The target is an AlpA family phage regulatory protein from Burkholderiales. The site on it comprises the N-terminal tail and the strand that follows, the edge of a helix, and two further strands joined by a short loop.

Target sequence: MSVVKNKGLRPAQAAEKLGIGLSTLWARAKHEADFPRPVKLGSRTTVFLESELDAWLSKRAAQSRGTVTA

The binder is a nanobody of 122 residues, with this starting sequence: QVQLVESGGGLVQPGGSLRLSCAASGFTFSKYTLTWVRQAPGKGPEWIADIRGDRIDYRDDSTKGRFTISRDNAKNTLYLQMTSLKPEDTALYYCTAASEGYDPTDPVYYYRGPGTQVTVSS

Co-folded model of the target and the binder:
């Protein structure tokens, strides 16, 4: 099984990637079941996985057009 | 090739104990922030404890009272000793190893294992 080094974006970078504010990012993470889950990598480090953010964006684009993305 | 593989999970009765292991290959454990995380079905991931250099941190005092994180750098293995297990401890437990950058604006690159299931039930 090949291992991929995961790329985690800190919350401000994740928000910038999604084009939303930091407070909106946290609100979505807290209240939306299908929003990417934050990943704690230590007591002082929380990230969002870039690939999950990308997948979430693709799914929302497909939902706005009435299609389902995998 | 980098791998993280957890083991030691299983079915245990309330009040029981388990020792989880996270074995690493392909990188030097001592240079990474090492973390145990658990996730129960339908819930978000829950950080348990980490080791960063000589510093150990736990989620809270209750966790510190029942769980002990440790490492053996010679074996490239991270451990979580769990005691006094309760049904609410049921979850998939996995480890992460993060190579934290010195610049807080940089991405954080990390490895994550597939996890080992812990089920606490009568």
């Amino acid at each position: 099984m090949s291992v991929v080094k995961n790329k985690g974006l800190r919350p401000a970078q994740a928000a910038e990637k999604l084009g939303i504010g930091l407070s909106t990012l946290w609100a979505r993470a807290k209240h939306e079941a299908d929003f990417p889950r934050p990943v704690k990598l230590g007591s002082r480090t929380t990230v969002f996985l870039e690939s999950e953010l990308d997948a979430w964006l693709s799914k929302r684009a497909a939902q706005s057009r009435g299609t389902v993305t995998a | 090739q980098v791998q993280l593989v957890e083991s030691g999970g299983g079915l245990v009765q309330p009040g029981g104990s388990l020792r989880l292991s996270c074995a690493a290959s392909g990188f030097t454990f001592s240079k990474y922030t090492l973390t145990w995380v658990r996730q129960a079905p339908g819930k978000g991931p829950e950080w348990i404890a980490d080791i960063r250099g000589d510093r150990i941190d736990y989620r809270d005092d209750s966790t510190k009272g029942r769980f002990t994180i440790s490492r053996d750098n010679a074996k490239n293995t991270l451990y979580l000793q769990m005691t006094s297990l309760k049904p609410e401890d049921t979850a998939l437990y996995y480890c992460t190893a993060a190579s934290e950058g010195y610049d807080p604006t940089d991405p954080v690159y990390y490895y994550r294992g597939p996890g080992t299931q812990v089920t606490v039930s009568s």

Residues are numbered sequentially along each chain, not by an antibody scheme. All structures and binding effects are computed rather than measured.

In the starting model, the binder's CDR3 runs along target residues Lys5 to Arg10, CDR1 meets target Leu41, and CDR2 and the framework residue Trp47 meet the target loop around Ser43. Each mutant is made from, and compared with, the best design so far, called the parent.

A98H is expected to leave binding about as it is. Ala98, in CDR3, rests against target Leu41, and histidine keeps that contact while also reaching target Thr45. Nearby, binder Val108 shifts from Leu41 to Thr45 and binder Glu100 stops packing against Thr45, so the larger ring seems mainly to redistribute contacts. The parent is kept.

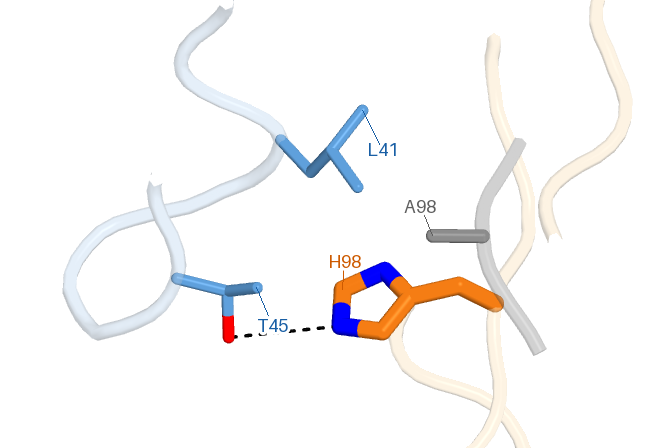
A98H with target Leu41 and Thr45, showing the old side chain in gray, the new one in orange and target residues in blue. These views use one predicted model apiece and draw its polar contacts as dashes; the discussion ignores those that don't recur across predictions.

Consider V108Q, also in CDR3. It is predicted to hurt binding severely. Val108 forms a backbone hydrogen bond with target Gly8 and fits against target Arg10, Leu41 and Val47. The mutant has no reliable bound pose, plausibly because a longer, polar side chain suits this largely nonpolar niche poorly. Valine stays.

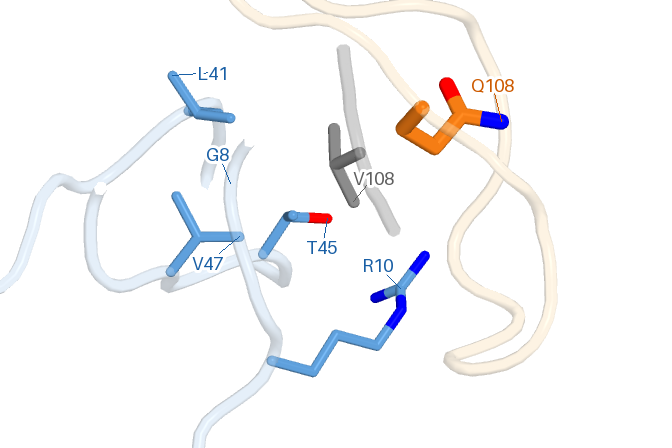
V108Q laid onto the parent's pose, with target Gly8, Arg10, Leu41 and Val47.

Relative to the parent, P107Y+Y109A greatly reduces modelled binding. In the parent's CDR3, Pro107 lies against target Lys7 and Leu9, and Tyr109 against target Lys5 and Lys7. The mutant cannot be placed with confidence and is dropped. Replacing proline may loosen the loop, and alanine removes a broad aromatic surface, but the two effects cannot be separated.

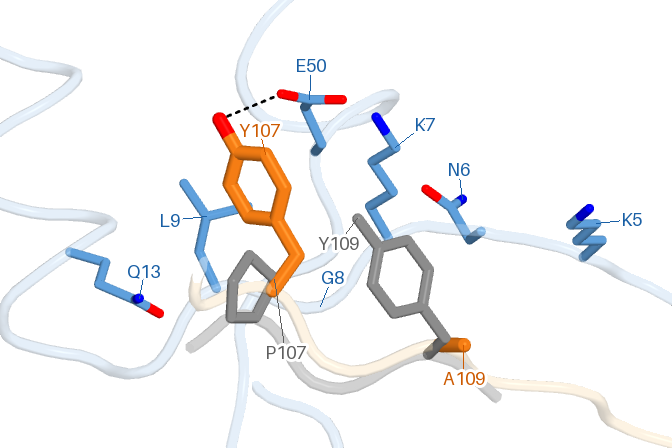
P107Y+Y109A with the target stretch from Lys5 to Leu9.

When it comes to Y110N, predicted binding gets much worse. The backbone of CDR3 residue Tyr110 hydrogen-bonds to target Asn6, and the residue also packs against Asn6, Leu41 and Leu49 of the target. Asparagine could in principle make the same backbone bonds, yet no dependable complex emerges, which suggests that the ring's packing is needed. Tyrosine is retained.

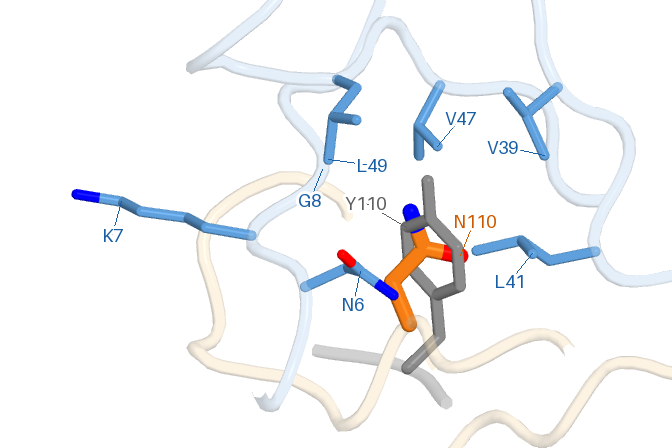
Y110N laid onto the parent's pose, with target Asn6, Val39, Leu41 and Leu49.

Taken on its own, Y109D appears to disfavor binding strongly in the model. Binder Tyr109 lies against target Lys5 and Lys7, so a negative charge might seem a natural replacement, but the mutant finds no convincing pose and is discarded. Much of a lysine side chain is hydrocarbon, and a flat ring probably covers that surface in a way that short aspartate cannot.

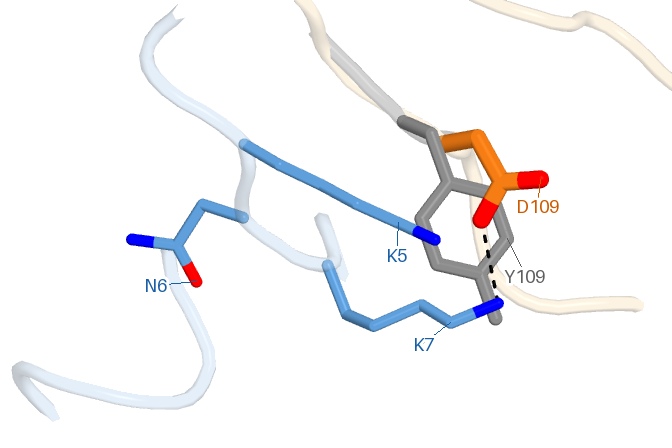
Y109D with target Lys5, Asn6 and Lys7.

A98S+E100A is expected to make little difference to binding. In CDR3, Ser98 only grazes target Leu41, where alanine packed. Ala100 gives up the glutamate's hydrogen bond and packing with target Thr45, and just brushes target Arg10. The lost contacts therefore seem to contribute little, and the parent is unchanged.

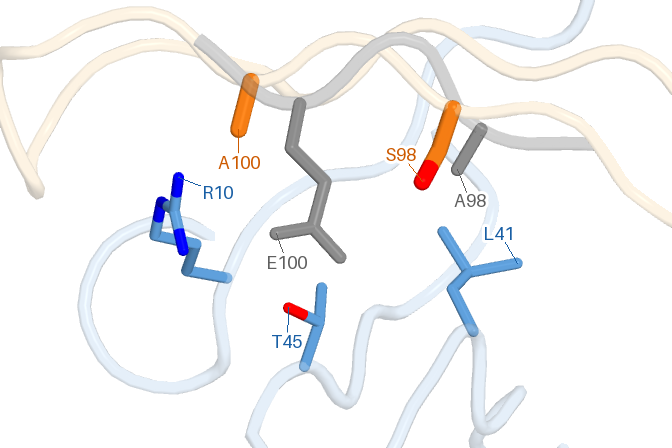
A98S+E100A with target Arg10, Leu41 and Thr45.

Take T105S+Y111Q, both in CDR3. The pair hardly changes predicted binding and is not carried forward. Ser105 keeps the hydrogen bond to target Gln13, which is made by the binder's backbone. Gln111 loses the tyrosine's packing against target Val3 and Lys5 and only skims Val4. Other contacts shift both ways: binder Asp50 gains a hydrogen bond to target Ser43, for example, while binder Tyr109 leaves target Lys5. Either the ring at 111 is dispensable or the gains offset its loss.

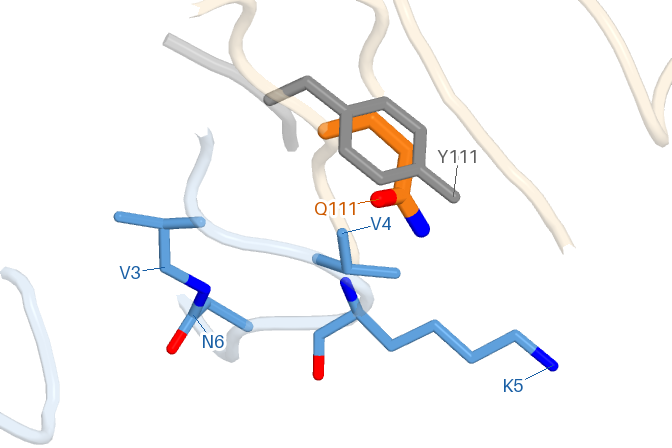
Y111Q with target Val3, Val4, Lys5 and Asn6.

What D50S does to computed binding is reduce it sharply. Asp50, in CDR2, sits against target Gly42 and Ser43 and hydrogen-bonds to the Ser43 backbone. With serine, the binder has no well-defined position on the target. A carboxylate is a good acceptor for a backbone NH, and serine probably lacks the reach and charge to replace it. Aspartate stays.

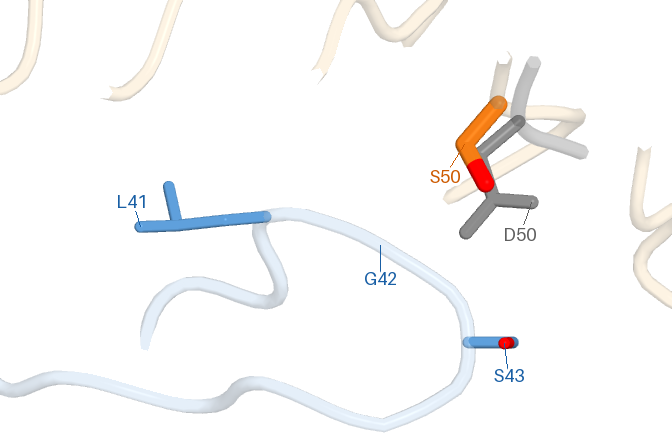
D50S with target Leu41, Gly42 and Ser43.

With D50S+T105L, predicted binding gets far worse, and the mutant is set aside. No trustworthy pose shows whether binder Leu105 keeps the threonine's backbone bond to target Gln13. Since removing binder Asp50 from the target loop is enough for a large loss, this result says little about leucine.

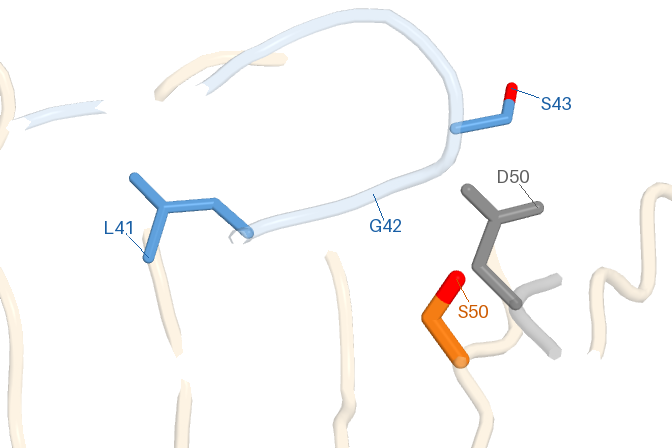
The D50S mutation of D50S+T105L, with target Leu41, Gly42 and Ser43.

Taken as a pair, T105E+D106G appears to favor binding in the model, and it becomes the new parent. Both CDR3 positions keep their backbone hydrogen bonds, 105 to target Gln13 and 106 to target Arg10. Binder Asp50 gains a hydrogen bond to target Ser43, while binder Glu100 and Pro107 lose packing against target Thr45 and Leu9, respectively.

These contacts do not clearly explain the gain. Glycine may let the loop turn with less strain while glutamate keeps a negative charge near Arg10, but neither mutation can be credited alone.

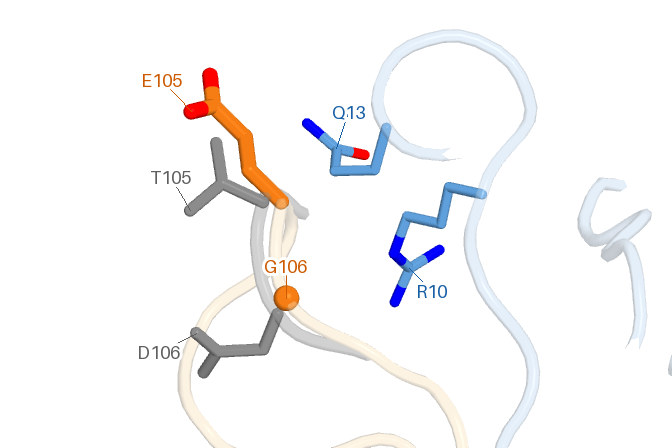
T105E+D106G with target Arg10 and Gln13.

A98I is expected to leave binding much as it is in this parent. Like alanine, binder Ile98 contacts target Leu41, but binder Thr35 and Thr96 lose their packing there. Elsewhere the binder's N-terminus gains contacts with target Ser2 and Val3, and its Arg52 hydrogen-bonds to target Ser43. Extra bulk again seems to trade one contact for another, and alanine stays.

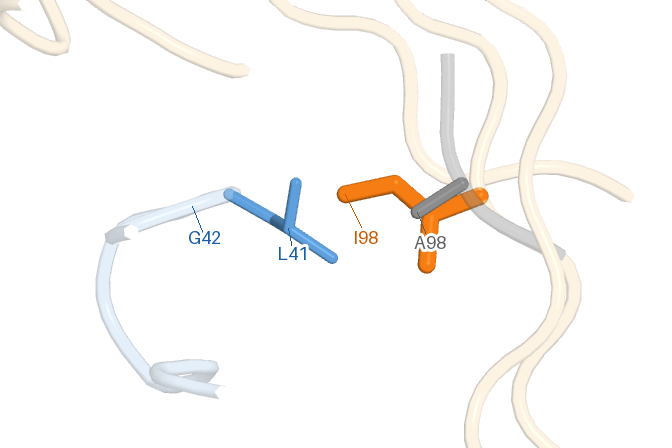
A98I with target Leu41 and Gly42.

Consider T33L, in CDR1. It is predicted to help binding. Thr33 makes only glancing contact with target Leu41, whereas leucine reaches target Thr45 and packs against it. The longer nonpolar side chain probably fits this edge of the site better, even though binder Thr96 loses contact with Leu41 and binder Tyr110 with target Val39. The parent now carries T33L+T105E+D106G.

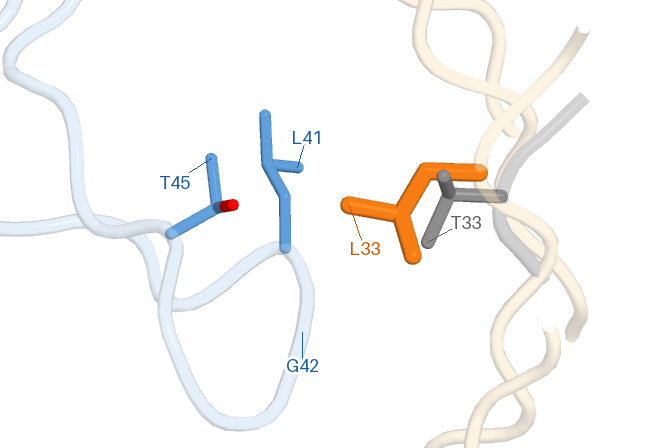
T33L with target Leu41, Gly42 and Thr45.

Relative to that parent, Y109H+Y110K reduces modelled binding drastically. The mutant replaces both the ring lying against target Lys5 and Lys7 and the ring against target Asn6, Leu41 and Leu49, and it yields no reliable pose. Lysine would also bring a charge toward the leucines. The result agrees with the single mutations at these positions, and both tyrosines stay.

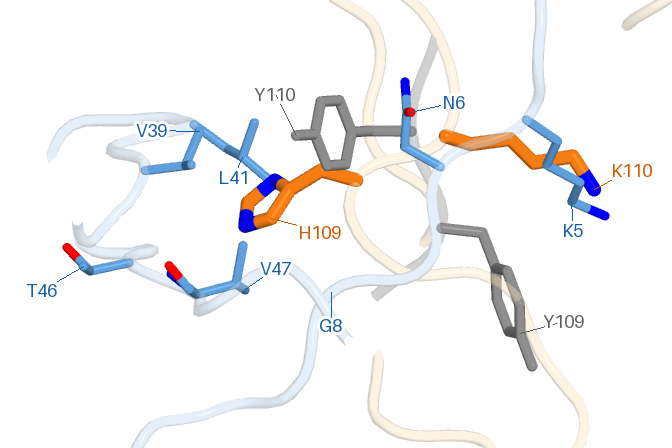
Y109H+Y110K laid onto the parent's pose, with target Lys5, Asn6, Val39 and Leu41.

In the case of D57Y+P107D, predicted binding gets much worse. In CDR2, Tyr57 still touches target Ser43 but lacks the aspartate's hydrogen bond. In CDR3, Asp107 keeps the proline's contact with target Lys7, adding a salt bridge to it and a hydrogen bond to target Gln13. Binder Glu100 also gains a salt bridge with target Arg10, while binder Ala98 leaves target Leu41.

Exposed salt bridges often yield little, because both partners are already well solvated. Here they may fail to repay the loss of the Ser43 bond, of proline's rigidity, or of both. The mutant is rejected.

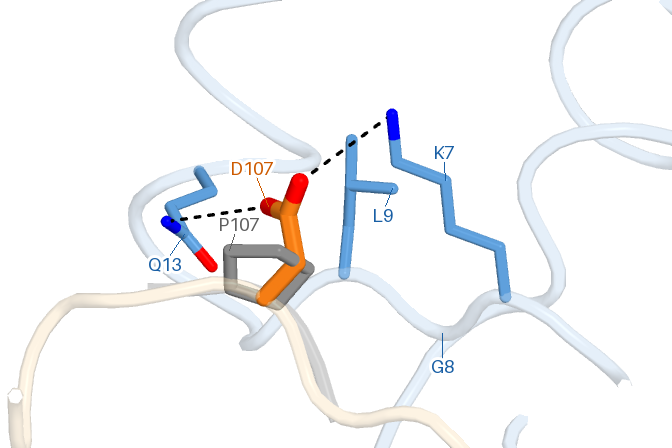
P107D with target Lys7, Gly8, Leu9 and Gln13.

D57I+Y109I is expected to weaken binding greatly, and its bound arrangement is uncertain. Isoleucine cannot reproduce the side-chain hydrogen bond from binder Asp57 to target Ser43, nor the flat face that binder Tyr109 offers target Lys5 and Lys7. Either loss could be responsible, and neither mutation is kept.

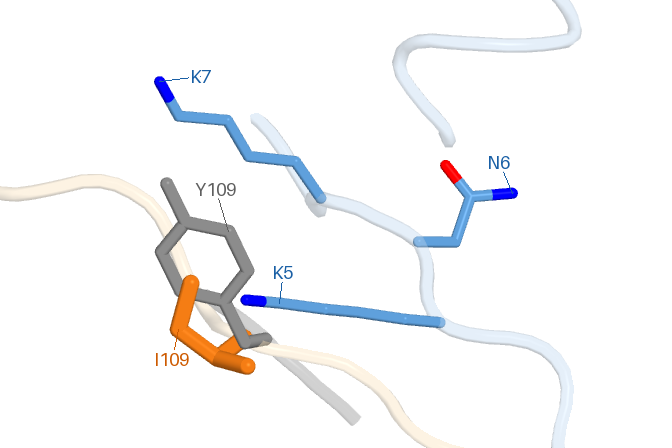
Y109I with target Lys5, Asn6 and Lys7.

Take D50T. It hurts predicted binding badly and leaves no credible pose. In the current parent, Asp50 lies against target Gly42 and hydrogen-bonds to both the backbone and the side chain of target Ser43. Threonine fares as serine does, strengthening the inference that a small hydroxyl side chain cannot stand in for this carboxylate. The parent stands.

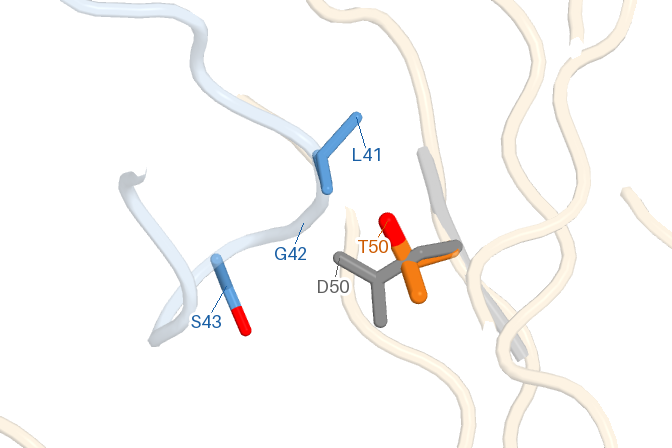
D50T laid onto the parent's pose, with target Leu41, Gly42 and Ser43.

The computed effect of P104T+E105W, relative to the parent, is to reduce binding. In CDR3, Thr104 keeps the proline's backbone hydrogen bond to target Arg10. Trp105 makes a backbone bond to target Gln13, which Glu105 only brushes in this parent. The contacts thus do not account for the decline, although a looser loop or an exposed tryptophan might. The pair is dropped.

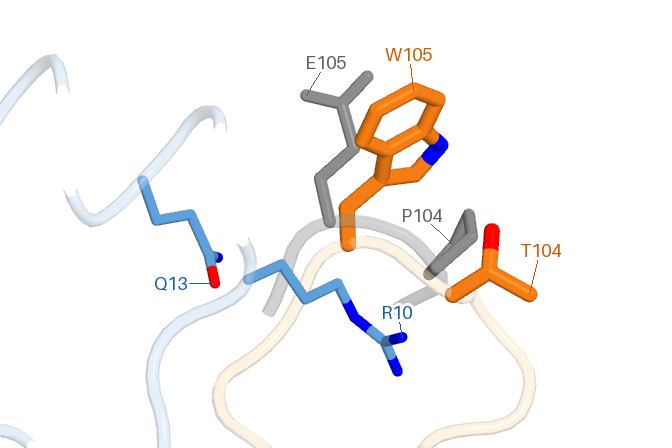
P104T+E105W with target Arg10 and Gln13.

When it comes to A98K+Y111H, modelled binding gets far worse, and the mutant cannot be reliably positioned. In the parent, which is retained, Ala98 touches target Leu41 and Tyr111 covers target Val3, Val4 and Lys5. Both positions tolerate other replacements in earlier parents. A lysine charge beside Leu41 is a plausible cause, but a contribution from histidine cannot be excluded.

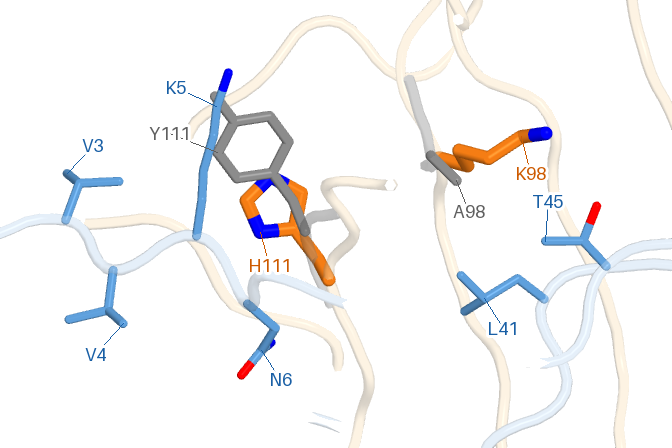
A98K+Y111H with target Val3, Val4, Lys5 and Leu41.

Taken on its own, L34M appears to favor binding in the model, and it is carried forward. Neither leucine nor methionine at this CDR1 position makes steady contact with the target, so direct contacts offer no explanation. This side chain usually points into a nanobody's core, where methionine might subtly adjust how the neighboring Leu33 and Thr35 are presented.

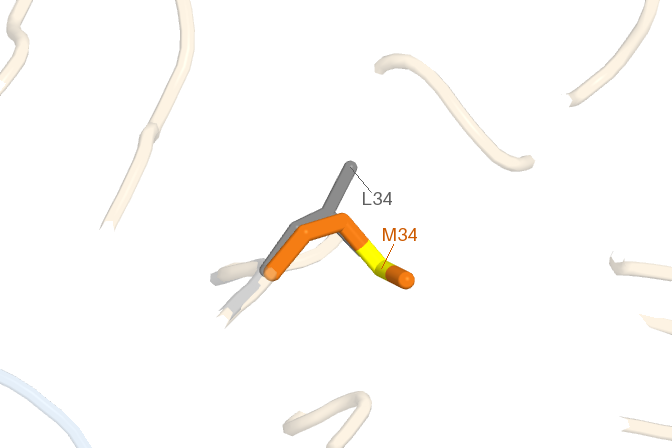
L34M, with no target residue near enough to be drawn.

The best design of the series is T33L+L34M+T105E+D106G. It is predicted to bind far better than the starting design, and its interface is modelled with confidence.

Final sequence: QVQLVESGGGLVQPGGSLRLSCAASGFTFSKYLMTWVRQAPGKGPEWIADIRGDRIDYRDDSTKGRFTISRDNAKNTLYLQMTSLKPEDTALYYCTAASEGYDPEGPVYYYRGPGTQVTVSS

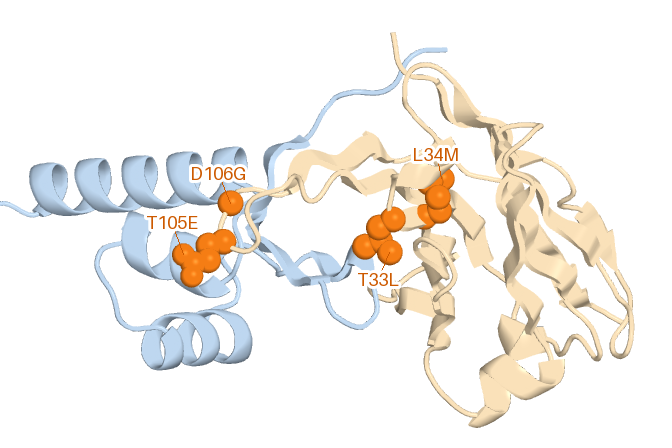
The whole final complex, with the target in pale blue, the binder in pale orange and the side chains that differ from the start as orange spheres.

For this target, the predictions favor a CDR3 that pairs its backbone with target Asn6 and Gly8 and covers the adjoining surface with nonpolar and aromatic side chains. That means a compact valine at binder position 108, near target Val47; a tyrosine at 109, against target Lys5 and Lys7; and another at 110, against target Val39, Leu41 and Leu49. A single polar, nonaromatic replacement at any of the three is predicted to be very costly. The other anchor is binder Asp50, whose carboxylate engages the target loop at Ser43 and is not replaceable by serine or threonine. Binder Asp57 and Pro107 are also best kept, although the evidence for them comes only from double mutants.

The predicted gains lie around these anchors: leucine at binder position 33, methionine at 34, and Glu105 together with Gly106. Their structural basis is less certain, and the contact between Leu33 and target Thr45 is not evident in the final model. Binder positions 98, 100 and 111 accept some substitutions without benefit, but the combinations A98K+Y111H and P104T+E105W are disfavored. The predictions also argue against giving up packing merely to place an acidic residue beside the target's lysines.